Side-chain swaps in a minibinder against a SagB/ThcOx family dehydrogenase

The target, a SagB/ThcOx family dehydrogenase: MNKKYTNLPSPETSGDKSVEETIKRRRSERTFISRPLSSKQLSQILWAAQGITYRDKRAAPSAGATYPIDLYVVIGSSSVTEIDTGLYHYIPEGHRIEFLKDLEEDLIYQLVEASLFQMFIADAPISIVITGEYERMTIVYGRRGIRYVLLEAGHVSQNIYLQVTSLGLGTVAIGAFHDHEVSNLFGLPQNQRPLYLMPIGYVR

The starting minibinder, 71 residues long: SELSRVEGDVDIVVNLFKTGAVEVDDIMRMISKLLRQLYKLLPETKSERDAKRIEKSIAKLNGVLDDFDGQ

Co-folded model of the target and the binder:
């Protein structure tokens, strides 16, 4: 009935790692270890992906400031300190996450099955799903809006890669999954499409 | 045998991917079906030799999936 929000810690906007070092070190990583993340790490990653950085503008550029991208976060059991397991939706306004539903143990393995049995997904404490709402962009830009949604997903995904790398974590952008199975599992609105799945964690 | 049939199907799917003969979405469906079969067979096998065969087939399919992401 009432929406449940968790305010995230304020992100740091000044860090120790240079952009050049982070770009050089960025890798697709699939070997996660069982070690929880902090709420500050989760906050930092979500901020880099879609956080508000200047007035109403977000970290990743968006044609016409339409922002057709949504971020969903799967938080596993004992996976982020101070934040319960569940499926969450990132809300850039106020830098917070909205609880959507509990995750039962089999839900994570259903996500693995929907992702062609890529078992390493279950080893990561969190996974971020990047979705796109094509109609939000195409109503403004017509057929070209499809391209703009995909470009923005790439911007968001690369910001996640770089921020994750700067935090000493690893990730991979997975495009090989069954769209309808992920949509059904997450209860995504019919107008949203999953575009990327990014498991995140400490790596061997 | 079931394992031999699955191994053969794995090799066919890998070849279909390499040659581009089949749409990527169809390759994904084939991989998903085969991995489901392989992960079902793995805990049921009592032979270390057969377990290694199953793991080898899984590794071949994971190699295809890794190519989807690039490096």
């Amino acid at each position: 009935m009432n929406k449940k929000y968790t305010n995230l810690p304020s992100p740091e906007t000044s860090g120790d790692k240079s952009v050049e070092e982070t770009i050089k070190r960025r890798r697709s990583e699939r070997t996660f270890i069982s070690r929880p993340l902090s709420s500050k790490q989760l906050s930092q990653i979500l901020w880099a992906a879609q956080g508000i950085t200047y007035r109403d503008k977000r970290a990743a550029p968006s044609a016409g400031a339409t922002y057709p991208i949504d971020l969903y976060v799967v938080i596993g059991s004992s996976s982020v300190t101070e934040i319960d397991t569940g499926l969450y939706h990132y809300i850039p306004e106020g830098h917070r996450i909205e609880f959507l539903k509990d995750l039962e143990e089999d839900l994570i393995y259903q996500l693995v099955e929907a992702s062609l049995f890529q078992m390493f997904i279950a080893d990561a404490p969190i996974s971020i799903v990047i979705t796109g709402e094509y109609e939000r962009m195409t109503i403004v830009y017509g057929r070209r809006g499809i391209r703009y949604v995909l470009l923005e997903a790439g911007h968001v995904s690369q910001n996640i890669y770089l921020q994750v790398t700067s935090l000493g974590l690893g990730t991979v952008a997975i495009g090989a999954f069954h769209d309808h199975e992920v949509s059904n599992l997450f209860g995504l609105p019919q107008n949203q499409r999953p575009l990327y799945l990014m498991p995140i964690g400490y790596v061997r | 045998s079931e394992l031999s049939r699955v191994e053969g199907d794995v090799d066919i799917v890998v070849n279909l991917f390499k040659t581009g003969a089949v749409e990527v979405d169809d390759i994904m469906r084939m991989i998903s079906k085969l991995l489901r079969q392989l992960y079902k067979l793995l805990p049921e096998t009592k032979s270390e030799r057969d377990a290694k065969r199953i793991e080898k087939s899984i590794a071949k399919l994971n190699g295809v999936l890794d190519d989807f992401d690039g490096q």

The site lay mostly on target loops. The binder's second helix covered a hydrophobic patch of target L116, F117, M119, A176 and F177, while its third helix met target L116, Q118, I174, A176 and R30. All structures and binding effects described here came from computational prediction, and none was measured in a laboratory. Each swap was made in, and compared with, the best design so far, called the parent.

Round 1 swapped Q to G at position 71, the binder's C-terminus, where glutamine had grazed target R26 and R30. Predicted binding was about the same, and the parent stayed. The glycine backbone hydrogen-bonded to target S28, and the side chain had apparently contributed little.

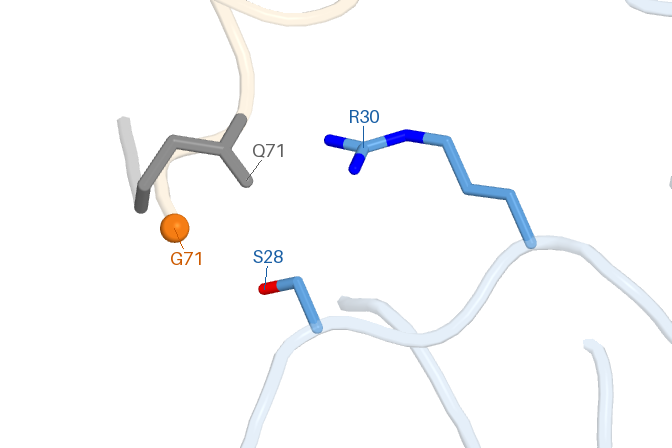
Q to G at position 71 near target S28 and R30, with the old side chain in gray, the new residue in orange and target residues in blue. In every panel, a dashed line is a polar contact in that particular model; the text counts only contacts that most of the models share.

Round 2 swapped D to K at position 69 in the third helix, where aspartate had rested against target I174. The calculation strongly disfavored it, and it was dropped. The variant could not be placed on the target with confidence, so a poor fit for the long, positive side chain was only an inference.

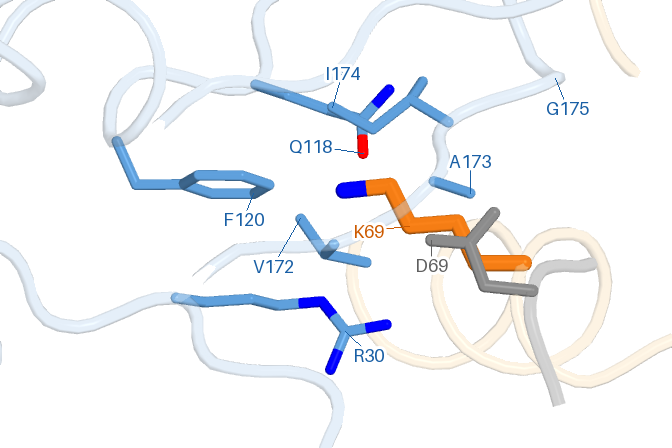
D to K at position 69, laid onto the parent's pose, with target R30, Q118, I174 and G175.

Round 3 swapped L to I at position 65, a third-helix residue lying against target L116 and Q118. The variant was predicted to bind better and became the parent. Isoleucine touched the same residues, so the contacts did not explain the gain, though branching nearer the backbone may have improved the fit.

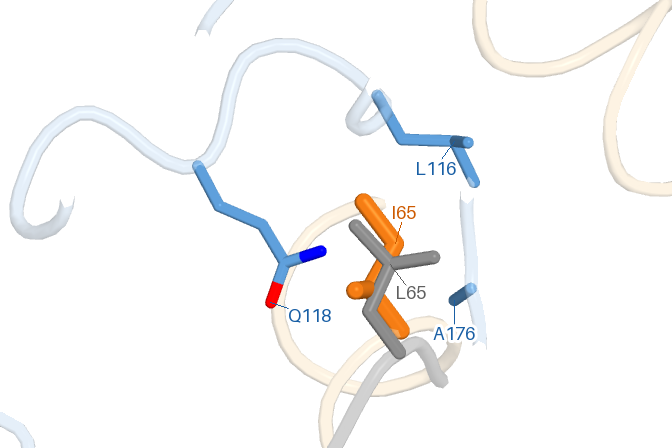
L to I at position 65, with target L116, Q118 and A176.

Round 4 swapped F to I at position 68 in the third helix, whose ring had leaned on target L116 and A176. Predicted binding was much stronger, and the swap was carried forward. Isoleucine only brushed target A176, but binder D69 gained packing against target G175 and A176. Binder Q71 also gained a hydrogen bond to target S28, while the backbone of binder G70 lost its bonds to target S28 and R30. Removing the bulky ring probably let the end of the helix settle differently against the target.

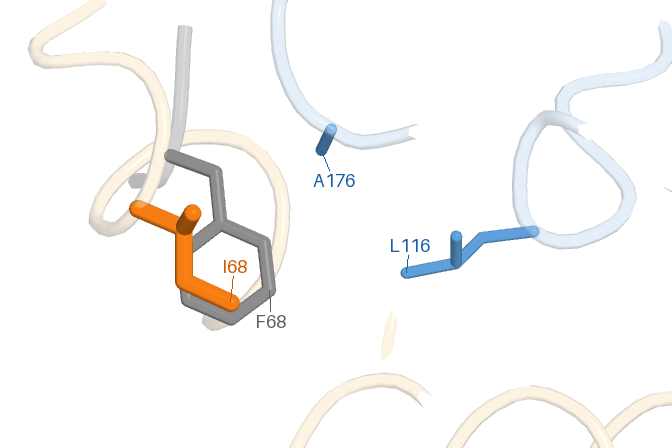
F to I at position 68, with target L116 and A176.

Round 5 swapped Q to M at position 71, where glutamine now hydrogen-bonded to target S28 and the backbone of target A173. This was computed to be unfavorable, so glutamine stayed. Methionine reached target Y196 and bonded to S28 through its backbone, but binder I31 lost contact with target L116, and binder D66 lost its salt bridge to target R30. Accommodating a hydrophobic tail may have shifted the rest of the interface.

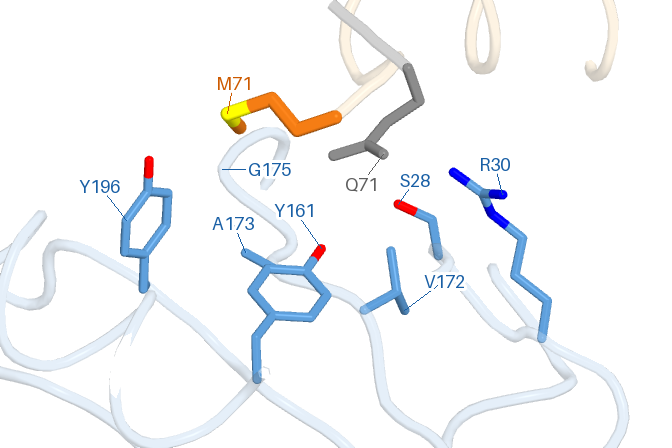
Q to M at position 71, with target S28, R30, A173 and Y196.

Round 6 swapped D to S at position 69. Aspartate had nestled against target I174, G175 and A176, hydrogen-bonding to the backbone of G175 and A176. The variant was predicted to bind far worse and was set aside. Serine hardly reached A176, binder D66 lost its salt bridge, and binder Q71 traded its bond to target S28 for packing on target A173. Backbone NH groups are good partners for a carboxylate, and serine was probably too short to stand in.

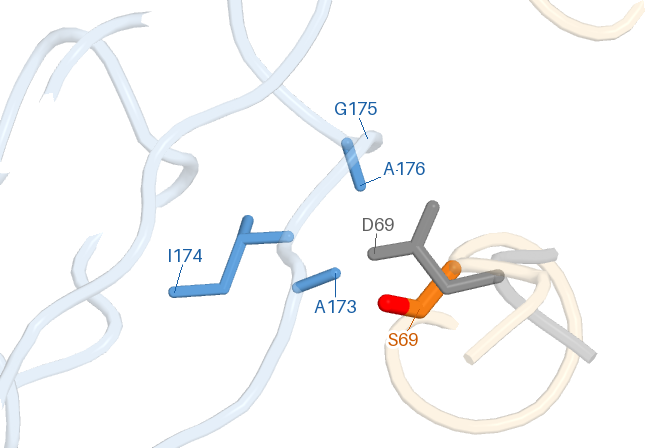
D to S at position 69, with target A173 through A176.

Round 7 swapped R to Y at position 36 in the second helix, where arginine had formed a salt bridge with target E113 and lain against target F117. The calculation was indifferent, and the parent stood. Tyrosine kept only the F117 contact, suggesting that the salt bridge added little.

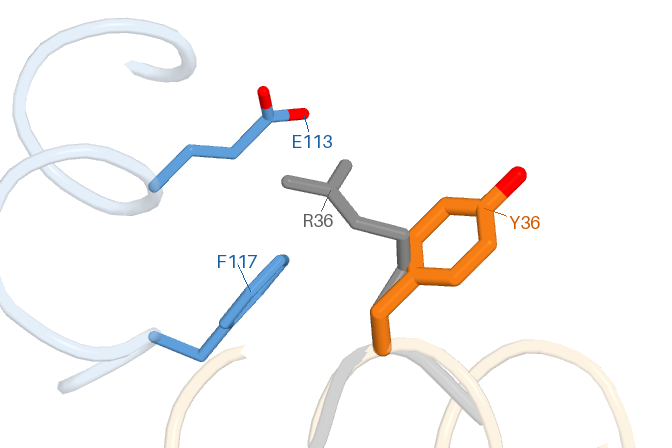
R to Y at position 36, with target E113 and F117.

Round 8 swapped Q to P at position 71, replacing the glutamine bonded to target S28 and A173. Predicted binding was weaker, and the swap was not kept. Proline made only glancing contact with target S28 and R30. Its rigid ring, with no hydrogen-bond donor, likely suited these polar partners poorly.

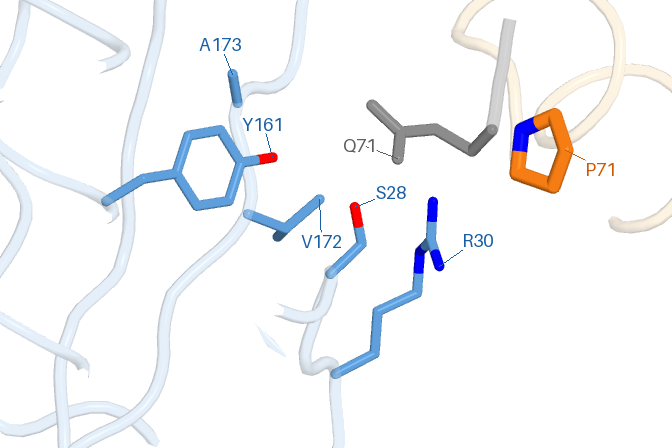
Q to P at position 71, with target S28, R30 and A173.

Round 9 swapped L to M at position 35 in the second helix, where leucine had pressed on target F117. The calculation favored this variant, which became the parent. Methionine had the same partner, so the contacts offered no clear cause. Its flexible, sulfur-containing chain may have conformed better to the aromatic ring.

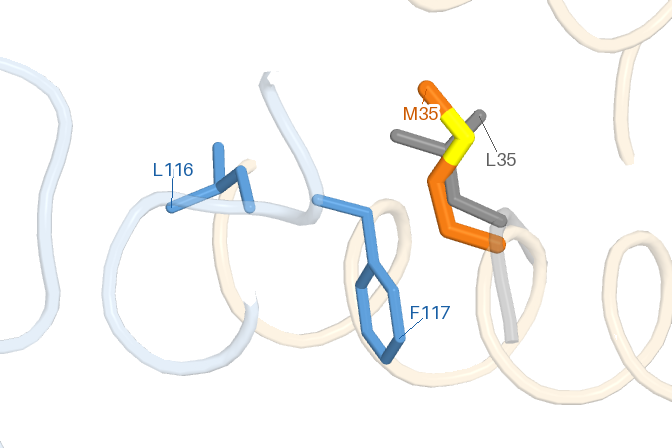
L to M at position 35, with target L116 and F117.

Round 10 swapped M to Q at position 35, replacing that methionine on target F117. This was computed to be highly unfavorable, and methionine stayed. Glutamine touched target L116 and F117 and even hydrogen-bonded to the L116 backbone. That bond probably could not repay the cost of stripping water from an amide on a hydrophobic patch.

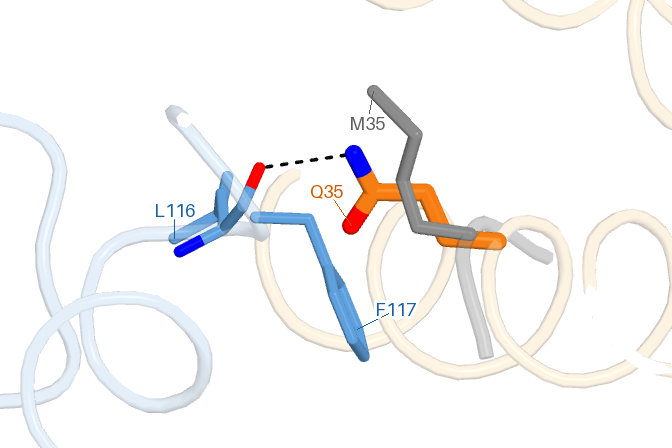
M to Q at position 35, with target L116 and F117.

Round 11 swapped M to V at position 28 in the second helix, where methionine had spanned target L116, A176 and F177. Predicted binding was much weaker, and the parent was retained. Valine reached only L116, so length appeared to matter here as well as hydrophobicity.

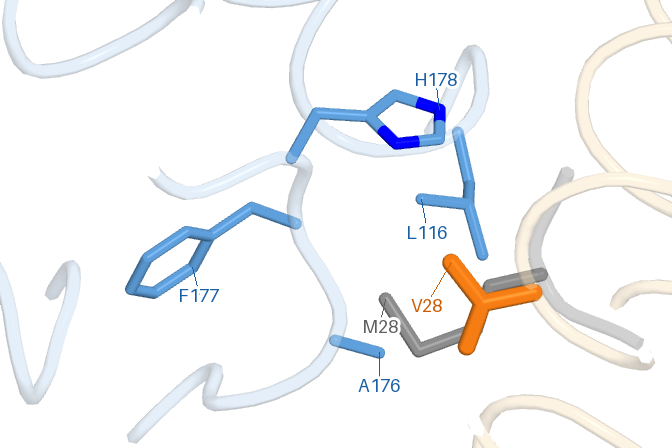
M to V at position 28, with target L116, A176, F177 and H178.

Round 12 swapped Q to N at position 71, where the parent's glutamine hydrogen-bonded to target S28. The swap was computed to be neutral and was not adopted. Asparagine sat against S28, kept the bond and added another to the backbone of target A173. The shorter amide seemed an adequate substitute.

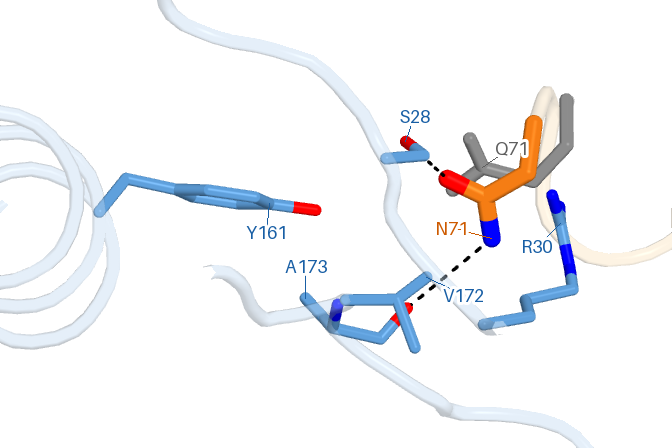
Q to N at position 71, with target S28, R30 and A173.

Round 13 swapped D to I at position 69, replacing the aspartate held against target I174 and the backbone of G175 and A176. It was heavily disfavored by the calculation and discarded. Isoleucine met target Q118 instead. Binder R36 gained a salt bridge to target E181, but binder I31, I65 and D66 lost their respective interactions with target L116, Q118 and R30. A side chain unable to accept hydrogen bonds probably left the binder without its anchor.

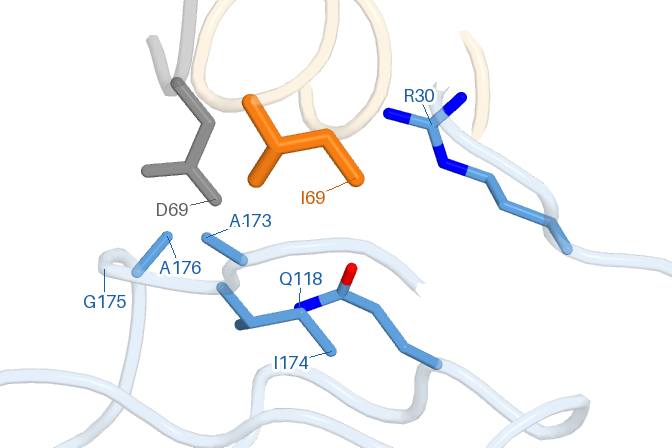
D to I at position 69, with target R30, Q118 and A173 through A176.

Round 14 swapped Y to A at position 39 in the second helix, where tyrosine had covered target F117 and M119. The variant was predicted to bind worse, so tyrosine stayed. Alanine made no lasting contact with the target, and the lost ring packing was the likely cost.

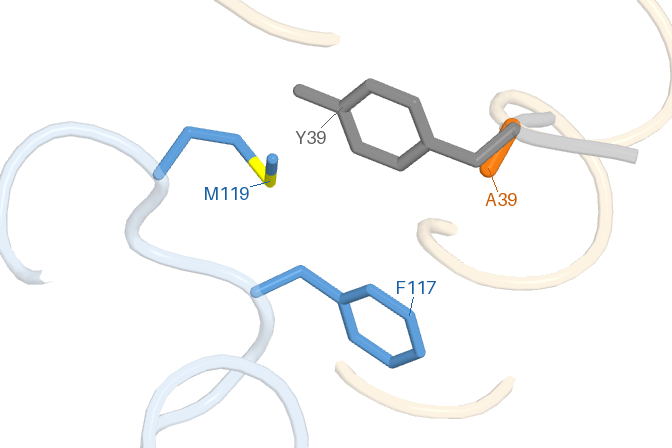
Y to A at position 39, with target F117 and M119.

Round 15 swapped R to M at position 36, replacing the arginine that engaged target E113 and F117. Predicted binding hardly moved, and the parent remained. Methionine still lay against F117, perhaps doing the job of arginine's hydrocarbon stem.

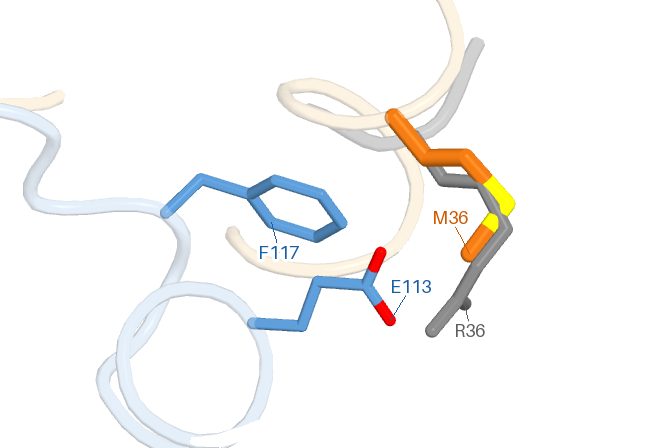
R to M at position 36, with target E113 and F117.

Round 16 swapped S to E at position 4 in the first helix, where serine had made no consistent target contact. The calculation showed no real preference, and serine stayed. Glutamate did not engage the target either, presumably because the position lay outside the interface.

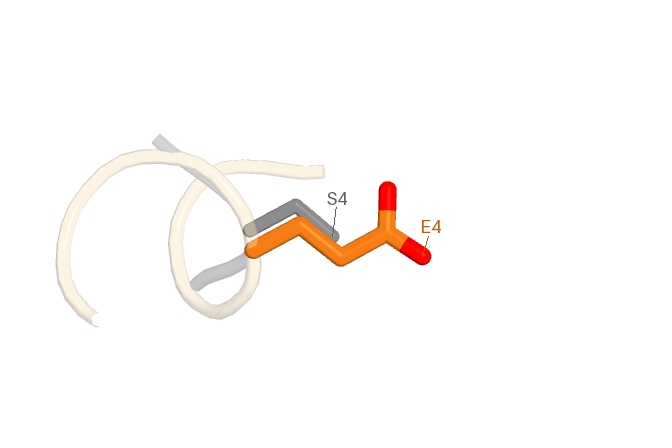
S to E at position 4, with no target residue near enough to draw.

Round 17 swapped R to L at position 36, again replacing the partner of target E113 and F117. The variant was predicted to bind about as well, and arginine was kept. Like tyrosine and methionine, leucine preserved the F117 packing, which appeared to be enough.

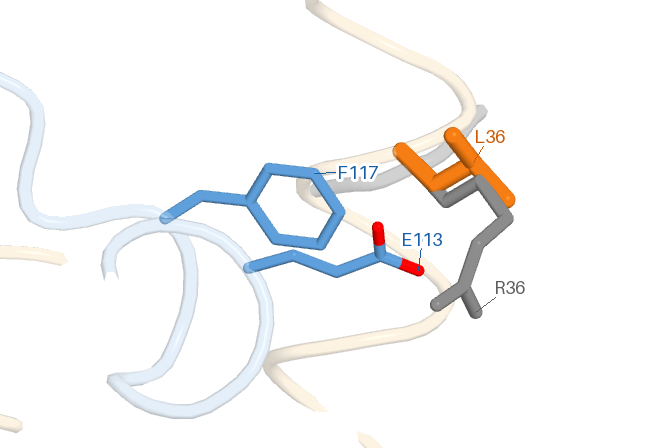
R to L at position 36, with target E113 and F117.

The best design came from round 9 and was predicted to bind far better than the start, with a confidently modelled interface. It carried L to M at position 35, L to I at position 65 and F to I at position 68.

Its sequence: SELSRVEGDVDIVVNLFKTGAVEVDDIMRMISKLMRQLYKLLPETKSERDAKRIEKSIAKLNGVIDDIDGQ

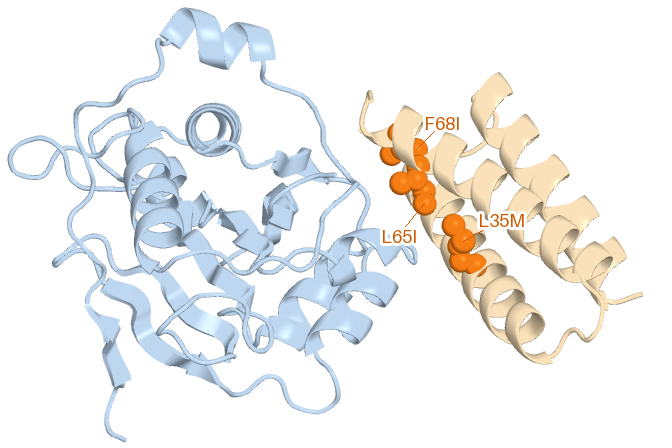
The final complex, with the target in pale blue, the binder in pale orange and the side chains that differ from the start as orange spheres.

Overall, the predictions favored a binder that covered the hydrophobic patch around target L116 and F117 and anchored an aspartate on the backbone of target G175 and A176. On the binder, that meant a long nonpolar side chain at 28, methionine at 35, the tyrosine ring at 39, isoleucine at 65, isoleucine rather than phenylalanine at 68, and aspartate at 69. Binder I31, S32 and D66 also met target L116, H178 and R30, respectively, but were never varied. Binder position 36 tolerated every replacement tried, all of which still reached target F117, and position 71 accepted an amide or glycine. The calculation most strongly disfavored replacing binder D69, shortening M28 to valine or putting a polar amide at 35, with smaller penalties for removing the ring at 39 or ending the chain in methionine or proline.